An antibody Fv against a DUF1858 protein, mutation by mutation

The surface this antibody covers is mostly helical, with hydrophobic patches around a pair of positive charges and loops along the edges. It belongs to a DUF1858 domain-containing protein from Lactobacillales. All structures and binding effects described here are computed, and none has been measured.

Target sequence: MIQIKATTSVYDLVQAYPEIREIMVGIGFTKIAEPGMLNSVGRFVDLTKGARLMGIPFSTIQEAFAQAGYEVITDDK

Starting antibody: VH: EVQLEQSGAELMKPGASVKISCKATGYTITYSFVEWIKQRPGHSLEWIGEIFQQFGEPYYNEKVKGKVTFTADASSNTAYMQLSSLTSEDSAVYYCARDKSGIDYWGQGTTLTVSS VL: DIELTQSPATLSVTPGDSVSLSCRASQSEFSVFHWYQQKSHESPRLLIKYAKTLESGIPSRFSGSGSGTDFTLSINSVETEDFGVYFCQQEAKTPSTFGGGTKLDIK

Folding the sequences together gives this model.
Amino acid sequence: MIQIKATTSVYDLVQAYPEIREIMVGIGFTKIAEPGMLNSVGRFVDLTKGARLMGIPFSTIQEAFAQAGYEVITDDK
Amino acid sequence: EVQLEQSGAELMKPGASVKISCKATGYTITYSFVEWIKQRPGHSLEWIGEIFQQFGEPYYNEKVKGKVTFTADASSNTAYMQLSSLTSEDSAVYYCARDKSGIDYWGQGTTLTVSS
Amino acid sequence: DIELTQSPATLSVTPGDSVSLSCRASQSEFSVFHWYQQKSHESPRLLIKYAKTLESGIPSRFSGSGSGTDFTLSINSVETEDFGVYFCQQEAKTPSTFGGGTKLDIK
Repeated sequence: MIQIKATTSVYDLVQAYPEIREIMVGIGFTKIAEPGMLNSVGRFVDLTKGARLMGIPFSTIQEAFAQAGYEVITDDK
Repeated sequence: EVQLEQSGAELMKPGASVKISCKATGYTITYSFVEWIKQRPGHSLEWIGEIFQQFGEPYYNEKVKGKVTFTADASSNTAYMQLSSLTSEDSAVYYCARDKSGIDYWGQGTTLTVSS
Repeated sequence: DIELTQSPATLSVTPGDSVSLSCRASQSEFSVFHWYQQKSHESPRLLIKYAKTLESGIPSRFSGSGSGTDFTLSINSVETEDFGVYFCQQEAKTPSTFGGGTKLDIK
């Protein structure tokens, strides 16, 4: 599984892994996945903050990302 | 240098309304989460809610629904919290804060006293 | 709402002692969980983010551990500047909530 940090901005995640945008849309991250919003607000929001903005439990994100081969991790140092 | 400067202490009567300001320097307040947090004397911190102006509508804790309104103004780089229909239960210190990966910057707090 | 229960409510120690402060969540969520220090007449200060990550500028004697429902803040060799109240916070589920606090007092 590909590991992604919970603190990486949504913009940077989609730049690194373009399919993440479609995963986000599929779980309800529709507003922040819009190109204009992604290029602006998305630079200042990680997955945890995005979940808060959309009112989605973070576990929903973890499950959907895991099904697509991504593991969300914390920055343990 | 990031700073959040809040408006001064308020002494109010029951039933009144008050608006607390939170001016940011060192970053653009409308491109960040602004948290509002209440602390009554001898009590823990209570999350009131948050606003990310560039994203959209504020989120309010259900416990304060109808009591508070958040706004933010990009030109003055200032966020606001308005409290209405004040009661003695609203007497507290109110903080605005920036939330990035945790709440890394806090305003100095605004003391609100509501007495008859 | 996720309820956070901190224990003990007060902890009296001598400088140089090592201590652990507990925070227990009513539900298990991803570790969007933070620790704050609040000294008398001051605003809170972020110490630990995401349960285990030390915030920049915070002394290395502070550390965080735990996952699921049980989280611990440890202070290795308490210094006089460490006395105050410590709060835990979860941001995994809306509304965000704080624990009741642990007061760290000088013995």

Antibody residues carry HC or LC, for heavy or light chain, and are numbered sequentially along each chain. Residues without a prefix belong to the target.

At the start, HC E35, HC E50, HC D99 and LC E91 form salt bridges with R52, and the last two also reach K49. Heavy-chain aromatics cover V41, F44 and L53, while the light chain meets T7, T48, F58 and T74. Each candidate is built from and compared with the reference, the best design so far.

What does HC Y31→R do in CDR-H1? Result: computed binding stays about the same. Arginine lies against F44 as tyrosine does, its long side chain presumably standing in for the ring. The starting design remains the reference.

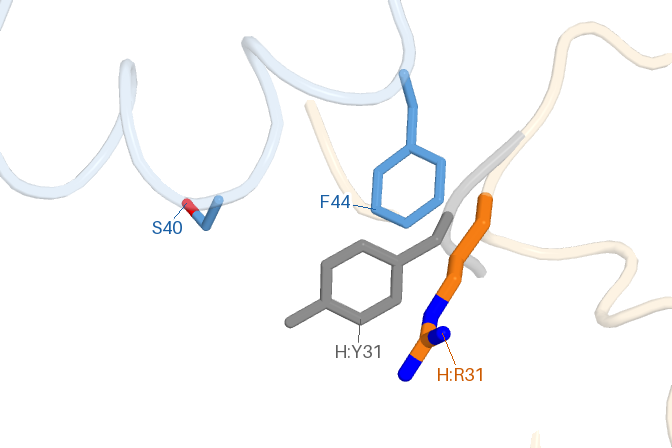
HC Y31→R near S40 and F44, with the old side chain in gray, the new one in orange and target residues in blue. In every panel, a dashed line is a polar contact in that particular model; the text follows the consensus of the predictions, so the two can differ.

What about LC T94→Q in CDR-L3? Result: the modelled interaction gets stronger. Threonine only grazes R52, whereas the longer glutamine rests against it and hydrogen-bonds to its backbone. HC F33 also gains contact with R52, and HC Y31 with V41. The closer fit around R52 seems to outweigh losses elsewhere, including the HC D99 salt bridge to K49. This becomes the reference.

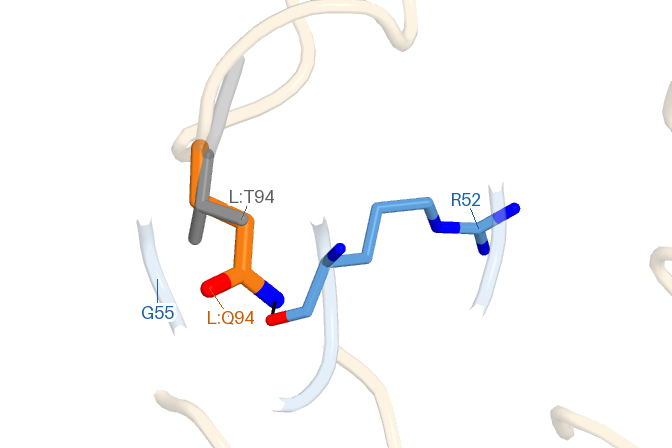
LC T94→Q with R52 and G55.

How does HC E57→N fare in CDR-H2? Result: predicted affinity is essentially unchanged. Neither side chain makes a lasting contact with the target, which probably explains why removing the charge matters so little. The reference stays.

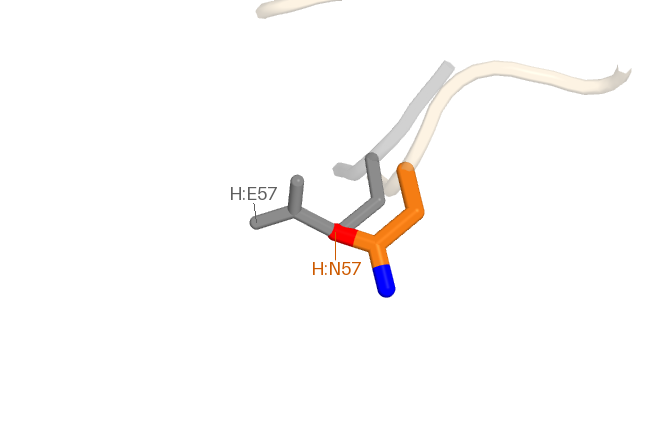
HC E57→N, with no target residue close enough to draw.

What happens with HC S101→L in CDR-H3? Result: computed binding goes down. Serine brushes T7, and leucine only brushes T7 and D46. A hydrophobic group may be poorly suited to this polar spot, although contacts elsewhere shift in both directions. Leucine is not kept.

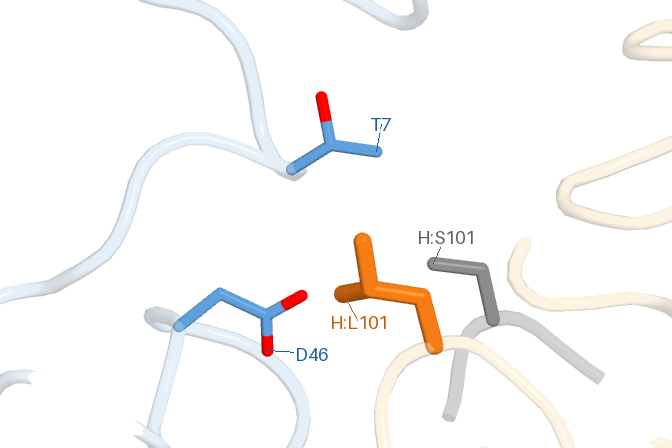
HC S101→L beside T7 and D46.

What comes of combining HC F55→L/S101→D with LC F30→M/A92→E? Result: this candidate is predicted to bind more tightly. In CDR-H2, HC L55 gives up a backbone hydrogen bond to K31 but adds M37 to its contacts with K31, I32, V41 and L53. HC D101 settles against T7, though close to the like charge of D46.

In CDR-L1, LC M30 loses the phenylalanine's contacts with A6, F58, Q62 and T74, while LC S31 and LC V32 now meet F58. In CDR-L3, LC E92 keeps the backbone-to-backbone hydrogen bond with F58 and adds a bond to the backbone of S59. No single mutation can be credited, and all four enter the new reference.

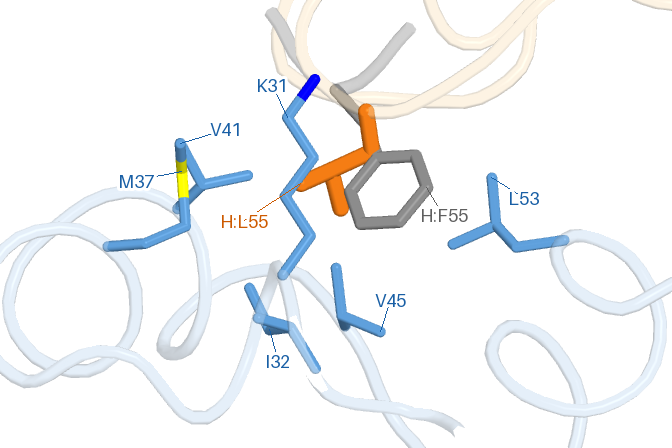
HC F55→L among K31, I32, M37, V41, V45 and L53.

What is the effect of LC S31→R in CDR-L1? Result: the mutation is expected to reduce affinity. Arginine touches F58 and T74 just as serine does, but its neighbors suffer. LC V32 leaves F58, LC Y50 leaves T74, and LC E92 loses its backbone bond to F58. The extra bulk may unsettle this edge, and serine stays.

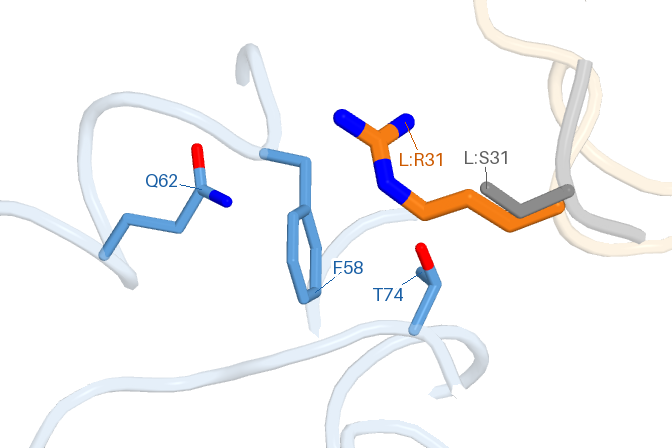
LC S31→R near F58, Q62 and T74, with the old binder laid onto the new pose.

How does the antibody respond to HC Y31→L/F33→T/L55→P with LC Y50→T? Result: the set is computed to be strongly unfavorable. The complex cannot be placed with confidence, so the new contacts are unknown. The original residues cover V41 and F44, the K49–L53 stretch, the patch around M37, and T7 and T74. Removing three rings and adding a backbone-restricting proline plausibly takes away too much support at once. The reference is unchanged.

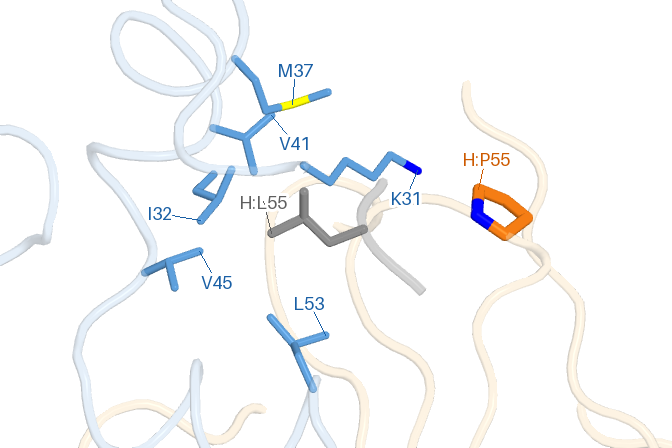
HC L55→P near K31, M37, V41 and L53, with the variant laid onto the earlier design's pose.

And HC P58→T with LC V32→L/T53→I/Q94→I? Result: the modelled interaction gets much weaker. HC position 58 stays clear of the target. LC L32 adds T48 to its F58 contact, and LC I53 in CDR-L2 reaches D75. LC I94, however, cannot make glutamine's side-chain hydrogen bond and scarcely reaches R52, which also loses HC F33. A looser hold on R52 is one possible cause, but the four effects cannot be separated. None is kept.

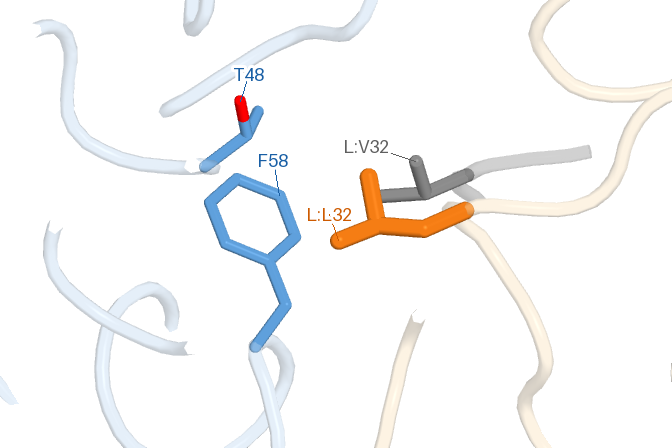
LC V32→L with T48 and F58.

What does HC F33→A do by itself in CDR-H1? Result: computed binding falls sharply. The ring lies across K49, R52 and L53, and alanine holds none of them. The HC E35 salt bridge to R52 also disappears, and HC L55 loses K31 and M37. Phenylalanine appears both to cover the nonpolar parts of these side chains and to support nearby contacts. It stays.

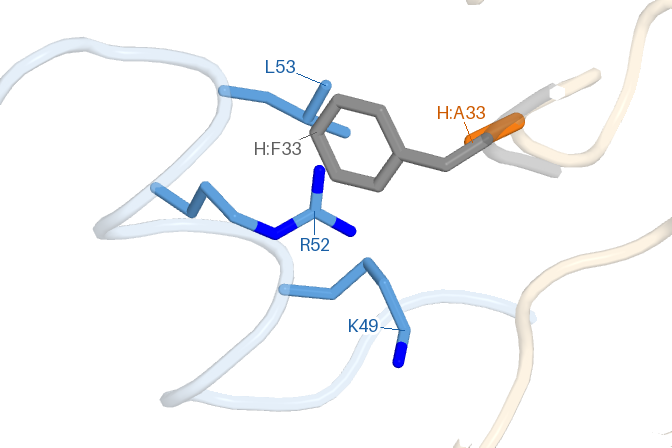
HC F33→A with K49, R52 and L53.

How does LC S31→L compare? Result: this candidate is predicted to bind more weakly. Leucine keeps the contacts with F58 and T74, but the backbone bond from LC E92 to F58 is lost, as is the LC K93 contact with P57. A charged and a hydrophobic replacement both cost the same bond, which suggests that size is the trouble. Serine is retained.

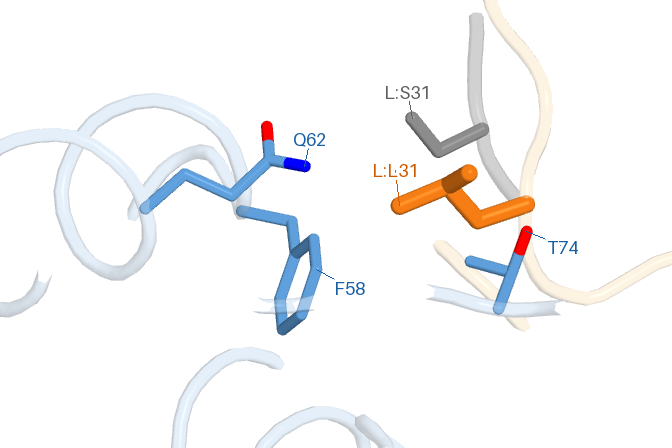
LC S31→L near F58, Q62 and T74.

What follows from HC Y31→W? Result: there is little change in expected affinity. The larger ring keeps V41 and F44 and extends to S40 without apparent benefit. Given the similar outcome with arginine, this position seems to accept various large side chains. The reference keeps tyrosine.

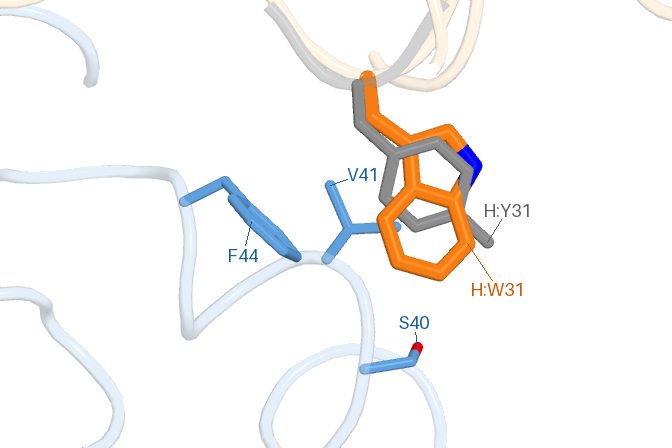
HC Y31→W beside S40, V41 and F44.

What about HC L55→W? Result: the modelled interaction holds roughly level. Tryptophan trades I32 for F29 and restores the backbone hydrogen bond to K31. Elsewhere, HC Q54 leaves V41 and LC Q94 loses its bond to the R52 backbone. The patch seems to have room for a large ring, with gains and losses offsetting each other. Leucine stays.

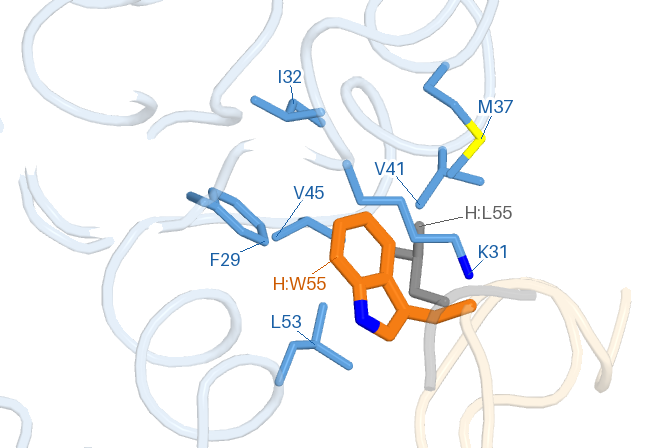
HC L55→W among F29, K31, I32, M37, V41 and L53.

Where do HC Y31→F/L55→F/D101→S and LC T53→I lead together? Result: they are expected to reduce affinity greatly. HC F31 adds S40, HC F55 loses I32, HC S101 hydrogen-bonds to D46, and LC I53 meets T74, D75 and D76. More of the heavy chain gathers around F44, but LC S31, LC V32 and LC E92 all lose their links to F58. That detachment may outweigh the gains, though it cannot be traced to one mutation. The set is dropped.

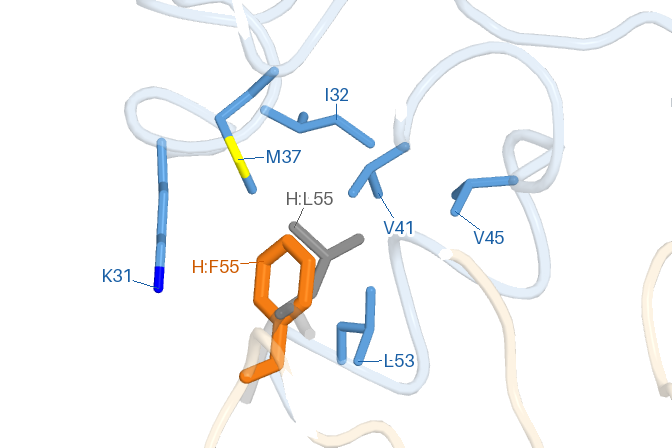
HC L55→F near K31, I32, M37, V41 and L53.

What does LC Y50→H do in CDR-L2? Result: computed binding goes down steeply. Histidine still touches T7 and T74, and the only loss is the LC Q94 bond to R52, which also disappears with HC L55→W at little predicted cost. The smaller, more polar ring may fit less well, but the contacts do not explain so large a drop. Tyrosine stays.

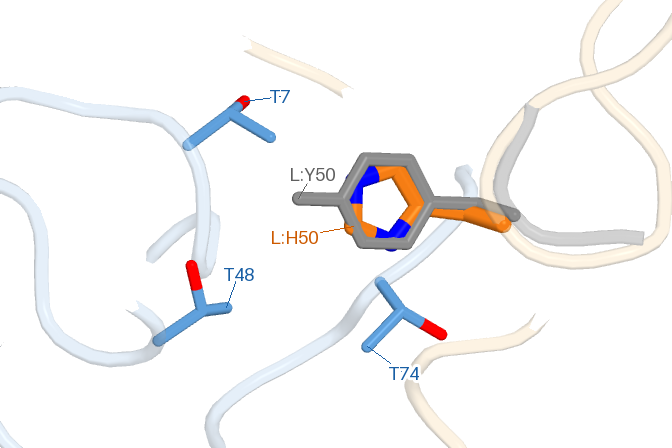
LC Y50→H with T7, T48 and T74.

How does HC S32→Y play out in CDR-H1? Result: the mutation is computed to be favorable. Serine has no stable contact with the target, while tyrosine reaches F44 and joins HC Y31 against it. Covering more of this aromatic side chain probably accounts for the gain. This becomes the reference.

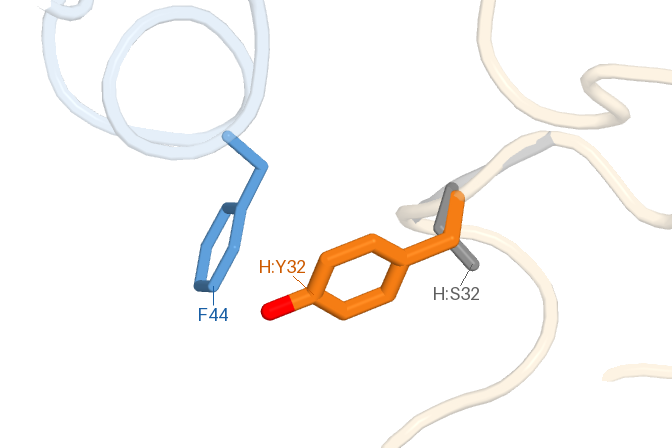
HC S32→Y next to F44.

What happens with HC F33→L and LC E29→V/S31→K/V32→L? Result: the candidate is predicted to bind far more weakly. HC L33 keeps K49 and L53 but misses R52, and LC position 29 stays off the target. LC K31 and LC L32 both leave F58, touching T74 and T48 respectively, although LC M30 picks up F58. HC L55 also loses M37 and L53. The outcome fits the single mutations at HC 33 and LC 31, without showing which change matters most. None is carried forward.

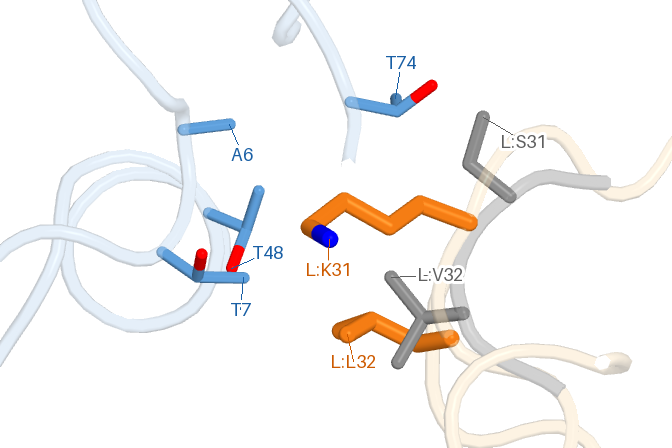
LC S31→K/V32→L near A6, T7, T48 and T74, with the old binder laid onto the new pose.

The best design overall carries HC S32→Y/F55→L/S101→D and LC F30→M/A92→E/T94→Q. It is predicted to bind much more tightly than the starting antibody, and its interface is modelled with confidence.

Final antibody: VH: EVQLEQSGAELMKPGASVKISCKATGYTITYYFVEWIKQRPGHSLEWIGEIFQQLGEPYYNEKVKGKVTFTADASSNTAYMQLSSLTSEDSAVYYCARDKDGIDYWGQGTTLTVSS VL: DIELTQSPATLSVTPGDSVSLSCRASQSEMSVFHWYQQKSHESPRLLIKYAKTLESGIPSRFSGSGSGTDFTLSINSVETEDFGVYFCQQEEKQPSTFGGGTKLDIK

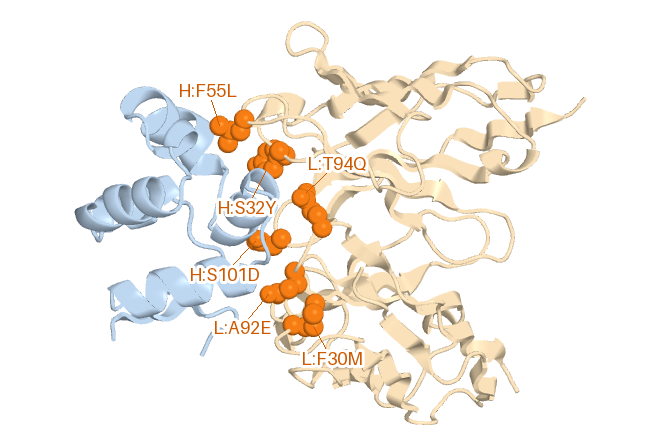
The whole final complex, with the target in pale blue, the binder in pale orange and side chains that differ from the start as orange spheres.

For this target, the predictions favor surrounding R52. HC E35, HC E50, HC D99 and LC E91 supply negative charges, though none is tested by mutation, while HC F33 and LC Q94 lie against it. HC D101 pairs with nearby K49 in the final model. The hydrophobic face suits aromatic rings at HC 31 and HC 32 against F44, and leucine or tryptophan at HC 55 against M37, V41 and L53. On the light-chain side, the models prefer tyrosine at LC 50 and a small serine at LC 31, with the LC 92 backbone bonded to F58.

The changes to avoid are shrinking HC F33, swapping LC Y50 for histidine, enlarging LC S31 and putting leucine at HC 101. Extra contacts alone do not reliably raise predicted affinity, especially when they come at the expense of those around R52 or F58.